# Side-chain substitutions in a minibinder for an ABM domain-containing protein

The target is an ABM domain-containing protein from Actinomycetota.

Target sequence: MSVMVILRFRGGADFGGRLQPAVDVLAAKPGFEGADVVQNLDEPDLWALVMRWKDVGSYRRALGGYESKVVVVPLLSEAVDEASAYDFPERVGENIPRAGG

Starting binder: SELRRYYDRAKADFDAGDQKALRRSLRALFRFLKKNGFKFLVWIFRTYFPKDARGEGGDKPIDRDYIDIFLDYVKFVVEALEQ

A model of the two together, with the target as the first chain:
């Protein structure tokens, strides 16, 4: 079961290439499932980083550490100010029992 | 620096394990970050604590790993400013 993380950015024609180092760091992290850097068809200055992660916790933990501080978050924090984690509506708010102990 | 004072308060509450005090000091820190244009730290705060960022008191404890990571980011910025 995976979640989507969708970040939108305003940037010029070279912006998509700027995201690649952040994607490369994240791709090595546990729970990463994929990323696409895409450009809006009608607004060429609007970009999106669309990621899939095992769960939101994997994404949040991937932002820890030195490489995230110096490579990932400086780039991702340029995103449009909006919530970025998404799941299918039937799973939003779903209660998952705590692991048994 | 003024950021350091907010960091020190939140760090002390975190280390003490006082969940109510910590939530208050994290919210105070966040308001300071927004007011003073710390986009990098605002982005991280919103990523980890979206309910608190909206002013919505959450009923669930915040994952201490998230708080630890966030405070490490704040410390990173504090140290950069004080160079």
């Amino acid at each position: 079961m995976s979640v989507m993380v969708i970040l939108r950015f305003r940037g010029g024609a070279d912006f998509g290439g700027r995201l690649q180092p952040a994607v490369d760091v994240l791709a090595a992290k546990p729970g990463f499932e994929g990323a696409d850097v895409v450009q809006n068809l009608d607004e060429p200055d609007l970009w999106a980083l669309v990621m899939r992660w095992k769960d939101v916790g994997s994404y949040r933990r991937a932002l820890g550490g030195y490489e995230s501080k110096v490579v990932v978050v400086p780039l991702l924090s340029e995103a449009v100010d909006e919530a970025s984690a998404y799941d299918f509506p039937e799973r939003v708010g779903e209660n998952i029992p705590r692991a048994g102990g | 620096s003024e950021l350091r004072r907010y960091y020190d308060r939140a760090k002390a509450d975190f280390d003490a394990g006082d969940q109510k005090a910590l939530r208050r000091s994290l919210r105070a820190l966040f308001r300071f970050l927004k007011k003073n244009g710390f986009k990098f730290l605002v982005w991280i705060f919103r990523t980890y604590f979206p309910k608190d960022a909206r002013g919505e008191g959450g009923d669930k404890p915040i994952d201490r790993d998230y708080i630890d990571i966030f405070l490490d980011y704040v410390k990173f910025v504090v140290e950069a400013l004080e160079q």

All structures and outcomes here are computed predictions, untested by experiment.

## The surface around target V73

Binder W43, in helix 3, lies against target L7, L63, V73, L76 and S77 and hydrogen-bonds to the L76 backbone. After W43H, is predicted binding more or less avid?

Less avid, it seems, so the starting binder remains the reference, the best design so far. The binder shifts, and H43 meets target D81 and E82, hydrogen-bonding to the E82 backbone. Binder I44, R46 and Y48 lose contacts. Histidine is probably too small and polar for the greasy patch.

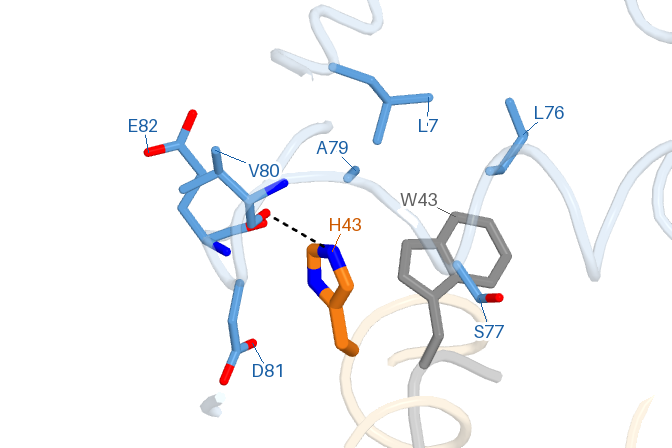
W43H near target L76, D81 and E82, with the old side chain gray, the new one orange and target residues blue. The close-ups each come from a single predicted structure, whose polar contacts are dashed; a bond that most other predictions lack is treated as absent in the text.

Binder F40, in helix 3, rests on target V73 and P74. Where does the F40V candidate land relative to the reference?

Above it in the predictions, and F40V is carried forward. Valine touches target S77 instead, while binder F76 reaches target Y66 and binder Y73 loses its hydrogen bond to target L63. The helices may settle differently, though these contacts leave the cause unclear.

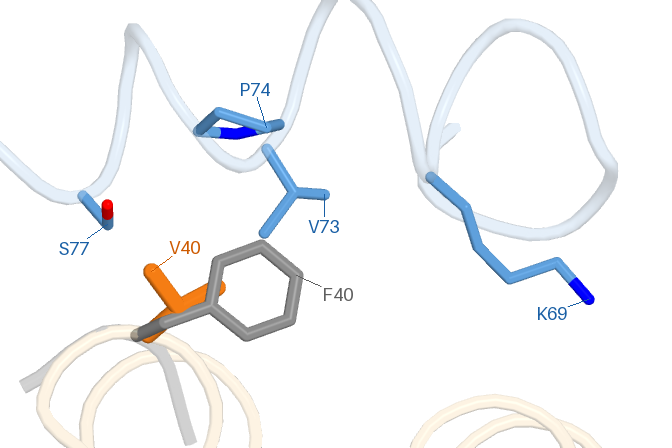
F40V beside target V73, P74 and S77.

In helix 5, binder Y73 touches target K69 and V73 and hydrogen-bonds to the K69 backbone. What is Y73V likely to do to binding?

Likely diminish it greatly. Valine still touches target K69 but loses the hydrogen bond and the contact with target V73. A short, branched side chain probably cannot span this gap.

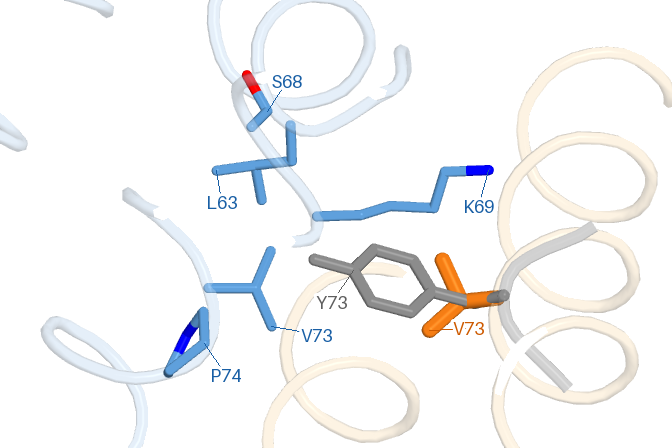
Y73V near target L63, K69 and V73.

Binder W43 covers target L63, V73, L76 and S77, and one turn along, the backbone of T47 hydrogen-bonds to target R60. If only improved binding counts, does W43L with T47I qualify?

It doesn't; predicted binding falls sharply. No reliable bound arrangement emerges, so there are no contacts to interpret. Losing the large ring is a plausible cause, but this candidate cannot separate the substitutions.

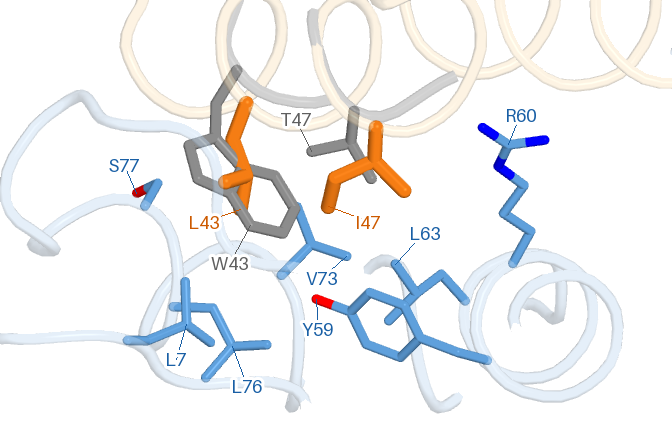
W43L and T47I with target R60, L63, V73 and L76.

Binder V40 touches target S77. After V40W, does the binder hold on more or less avidly?

Apparently neither; modelled binding looks unchanged, and V40 stays. Tryptophan meets target V73 and P74, as phenylalanine does, and binder Y73 regains its hold on target L63. Since so large a ring is tolerated, smaller size alone cannot explain valine's advantage over phenylalanine.

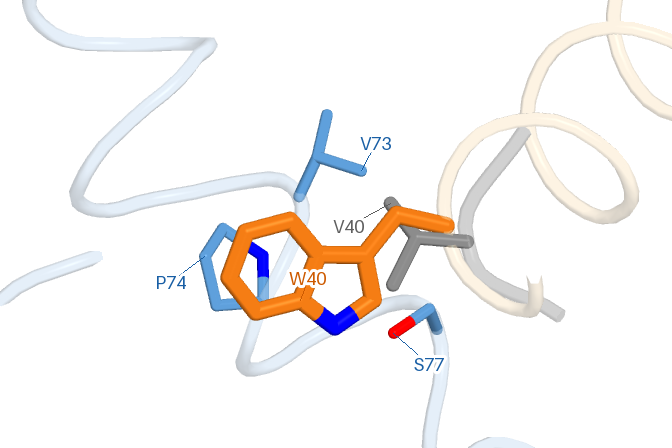
V40W beside target V73, P74 and S77.

Binder W43 spans target L63, V73, L76 and S77. Where does W43F land relative to the reference?

Below it, by prediction. Phenylalanine keeps most of those neighbors but exchanges target L63 for L7. The patch seems to prefer tryptophan's broader surface even to another hydrophobic ring.

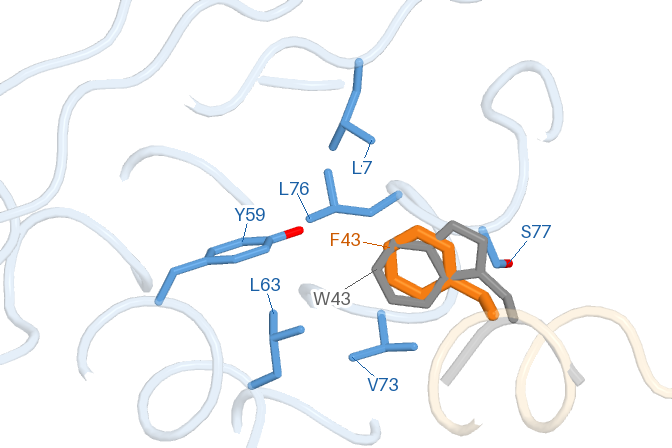
W43F among target L7, L63, V73 and L76.

## Helix 5 and the preceding loop

In helix 5, binder D72 forms a salt bridge with target K69, and binder F76 leans on target Y66, K69 and V70. What are D72Y and F76Q together likely to do to binding?

Likely diminish it. Both new side chains touch target K69, but the salt bridge is gone. That loss may outweigh added contacts with target L63 and G64, although either substitution could be responsible.

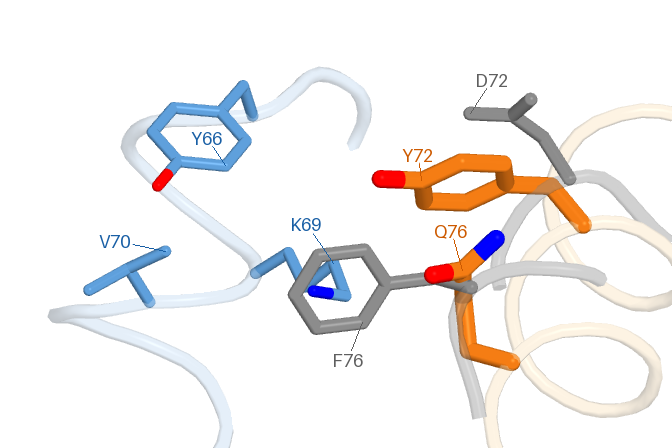
D72Y and F76Q beside target Y66, K69 and V70.

Binder K60 sits in a loop, with no lasting target contact. Does K60M qualify as an improvement?

It doesn't; computed binding is flat. Methionine finds no steady partner either, which probably explains why removing the charge matters little.

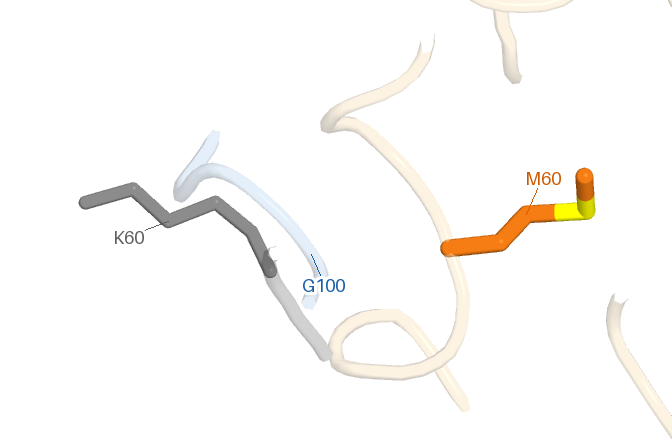
K60M with target G100, the old binder overlaid on the new pose.

Binder D72 pairs with the positive charge of target K69. After D72Q alone, is binding expected to be more or less avid?

Less avid, it seems. Neutral glutamine only grazes that lysine. Both candidates that remove this aspartate fare worse, suggesting that its negative charge matters.

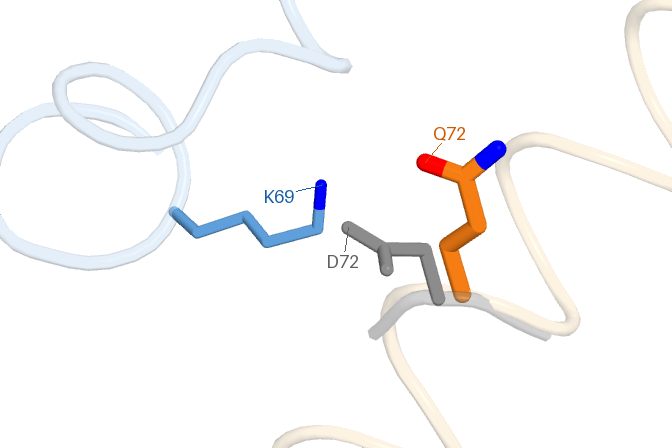
D72Q opposite target K69.

Binder I69, in helix 5, touches target R61. Where does I69Y land against the reference?

On par in the predictions. Tyrosine reaches target G64 as well as R61, while binder I44 loses touch with target V73. The gain and loss may cancel.

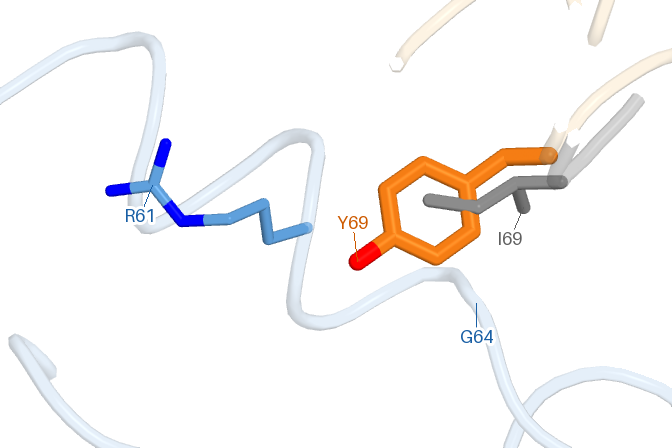
I69Y beside target R61 and G64.

## Around target R60, R61 and K69

Target R60 hydrogen-bonds to the backbone of binder T47 and lies against binder Y66 in helix 5. What is T47I with Y66D likely to do to binding?

Likely nothing. Binder I47 keeps the backbone bond and adds contact with target L63, while binder D66 forms a salt bridge with target R60. Charge pairing may simply make up for the lost ring contact.

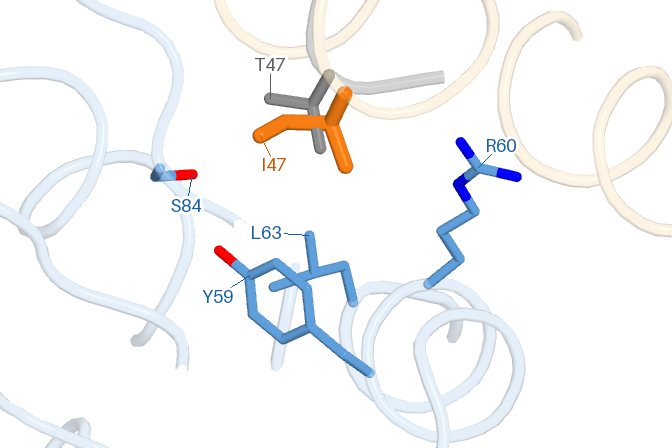
T47I near target Y59, R60 and L63.

Binder I44, in helix 3, touches target V73, and binder F76 lies across target Y66, K69 and V70. Does I44L with F76S qualify as an improvement?

It qualifies; predicted binding rises greatly, and both substitutions enter the reference. Binder L44 still touches target V73, and binder S76 hydrogen-bonds to target K69. Elsewhere, binder D63 and D65 gain salt bridges with target R61, and binder I69 meets target G64. Shedding a bulky ring may let helix 5 sit better, and leucine generally suits helices better than isoleucine, but neither substitution can be credited alone.

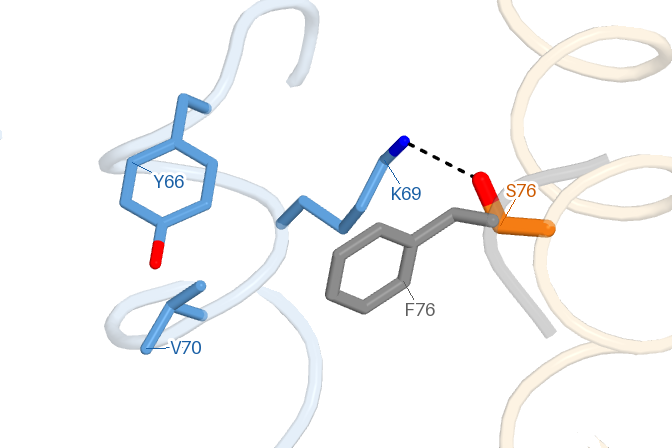
F76S beside target Y66, K69 and V70.

Binder I69 now rests on target G64. After I69F, is binding more or less avid?

Apparently neither; predicted binding holds steady. Phenylalanine covers target R61 and G64, and binder L44 and S76 add contacts with target L63 and K69, respectively. As with tyrosine, a ring here seems to offer little over isoleucine.

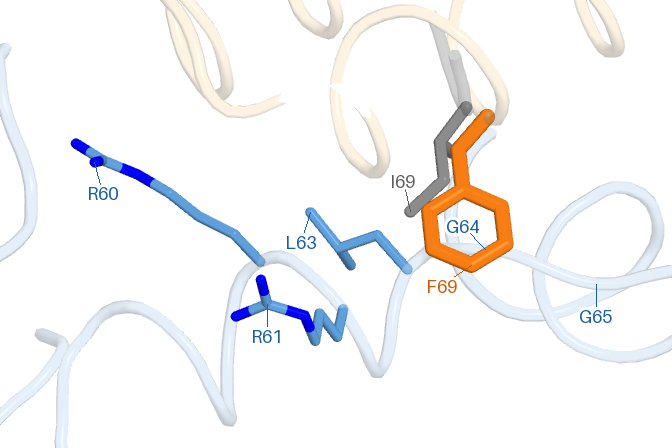
I69F near target R61, L63 and G64.

From the loop, binder D63 forms a salt bridge with target R61. Where does D63Y land relative to the reference?

Level with it, as modelled. Tyrosine has no persistent target partner, while binder L44 and S76 again add contacts. This salt bridge appears dispensable, perhaps because binder D65 pairs with the same arginine.

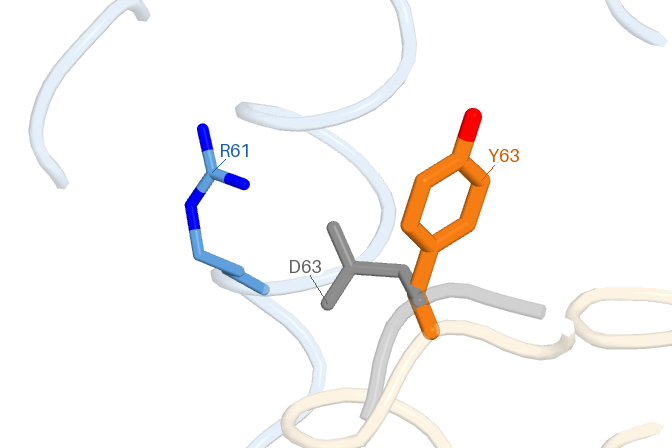
D63Y with target R61.

Binder Y48, in helix 3, lies along target R60 and hydrogen-bonds to its backbone. What is Y48L likely to do to binding?

Likely enhance it, and Y48L joins the reference. Leucine gives up the hydrogen bond but stays against target R60. Binder V40 gains contact with target V73, and binder L44 and T47 with target L63. A snugger hydrophobic fit along helix 3 plausibly outweighs the lost bond.

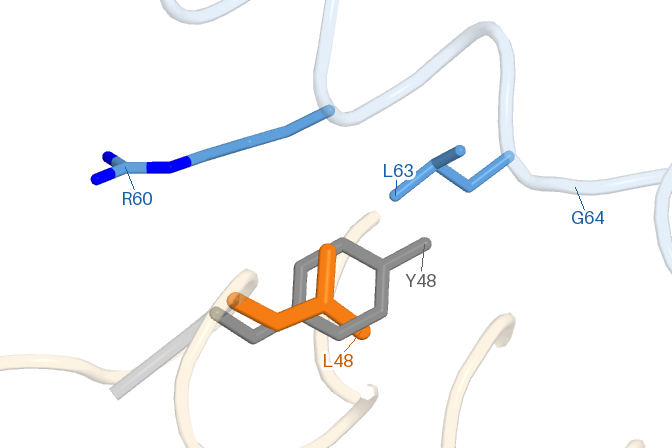
Y48L beside target R60, L63 and G64.

## Helices 3 and 5, and beyond the contact face

Binder T47 touches target Y59 and L63, with its backbone bonded to target R60. Binder Y73 touches target K69 and V73 and hydrogen-bonds to the K69 backbone. Does T47E with Y73K qualify as an improvement?

It doesn't; expected binding is flat. Both backbone bonds persist. Glutamate hydrogen-bonds to target Y59 and S84, and lysine lies along target K69 but misses V73. Binder W43 gains target L7, while binder S76 sits less closely against target K69. New polar contacts may balance lost packing, though the separate effects are unknown.

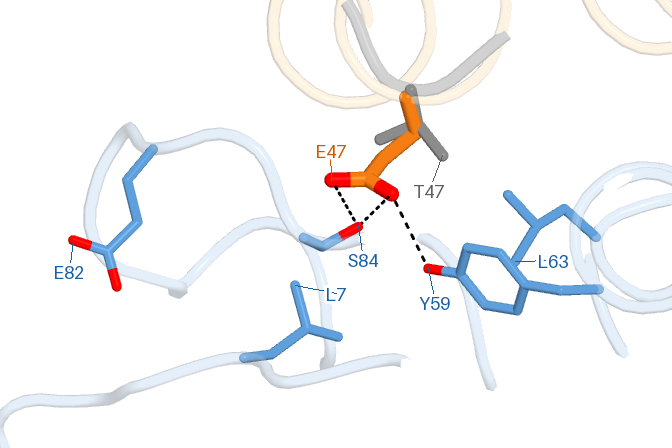
T47E near target Y59, L63 and S84.

Binder A12, in helix 1, makes no regular contact with the target. After A12R, is binding more or less avid?

Apparently neither, by prediction. Arginine also finds no partner, presumably because it lies too far from the interface.

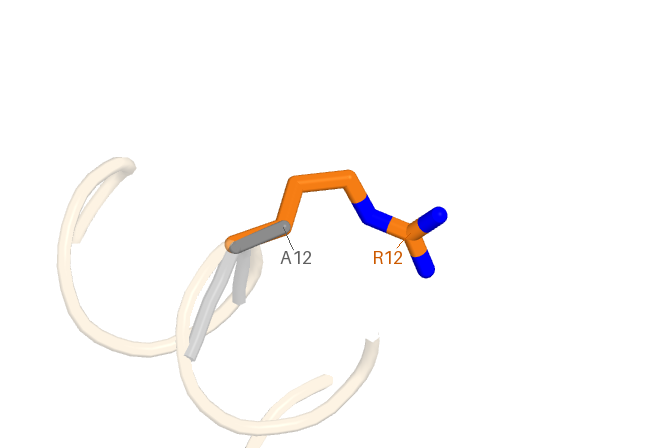
A12R, with no target residue near enough to draw.

Binder Y73 sets its ring against target K69 and V73 and hydrogen-bonds to the K69 backbone. Where does Y73F land relative to the reference?

On par, as computed. Phenylalanine keeps the ring contacts without the hydrogen bond. Given the poor showing of valine and the tolerance of lysine alongside T47E, reach seems to matter more than the hydroxyl.

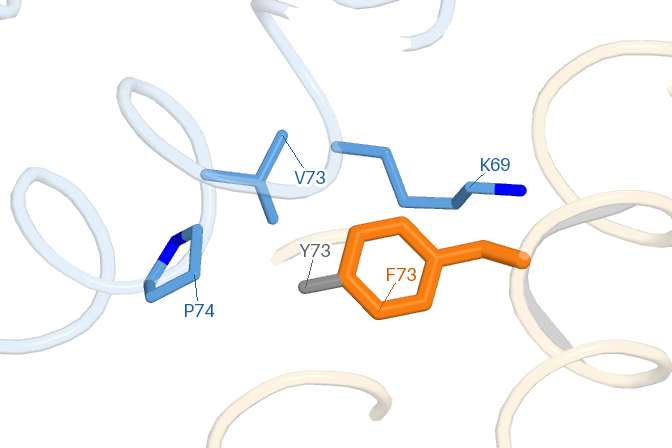
Y73F beside target K69, V73 and P74.

Binder T47 sits against target Y59 and L63, its backbone hydrogen-bonded to target R60. What is T47I alone likely to do to binding?

Likely nothing. Isoleucine, branched much like threonine, preserves all these contacts. This points to W43L as the cause of the sharp drop when the two are combined, although the reference has since changed.

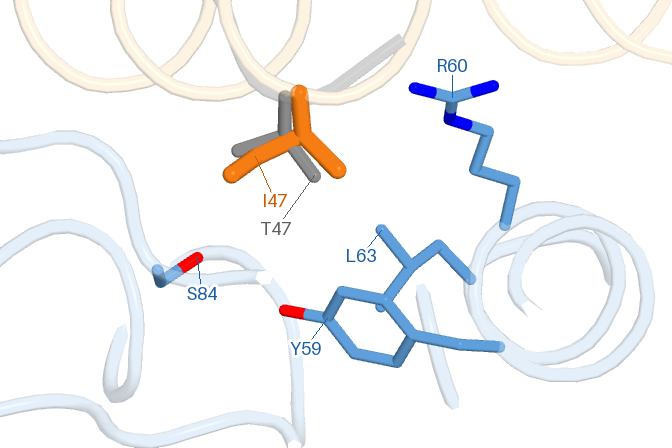
T47I with target Y59, R60, L63 and S84.

## The whole interface

The best design carries F40V, I44L, Y48L and F76S. It ranks far above the starting binder, with a confidently predicted interface.

Final binder: SELRRYYDRAKADFDAGDQKALRRSLRALFRFLKKNGFKVLVWLFRTLFPKDARGEGGDKPIDRDYIDIFLDYVKSVVEALEQ

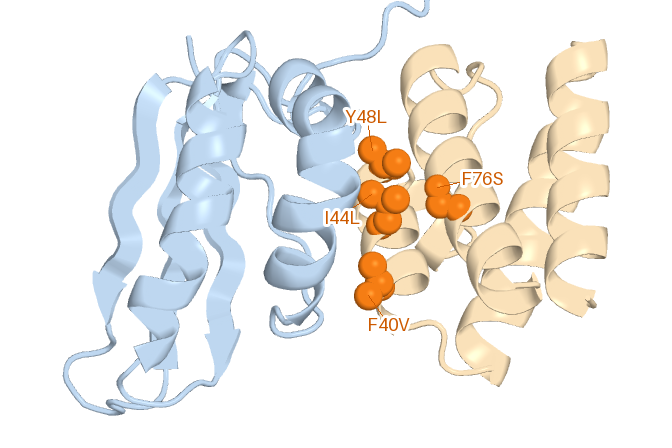
The final complex, with the target pale blue, the binder pale orange and side chains that differ from the start as orange spheres.

On helix 3, the predictions favor a hydrophobic face over target L63, V73 and L76, centered on tryptophan at binder position 43. Leucine is preferred to tyrosine at 48, and valine to phenylalanine at 40, where tryptophan does about as well as valine. Binder R46 pairs with target D81, though no candidate tests its importance.

On helix 5, they favor surrounding target K69 with a negative charge at binder position 72 and a long side chain, such as tyrosine or phenylalanine, at 73. Binder S76 and L44 are strongly favored as a pair.

The predictions argue against shrinking binder W43, shortening Y73 to valine or neutralizing D72. The substitutions tried at binder positions 12, 47, 60, 63, 66 and 69 bring no predicted gain, even where they add contacts.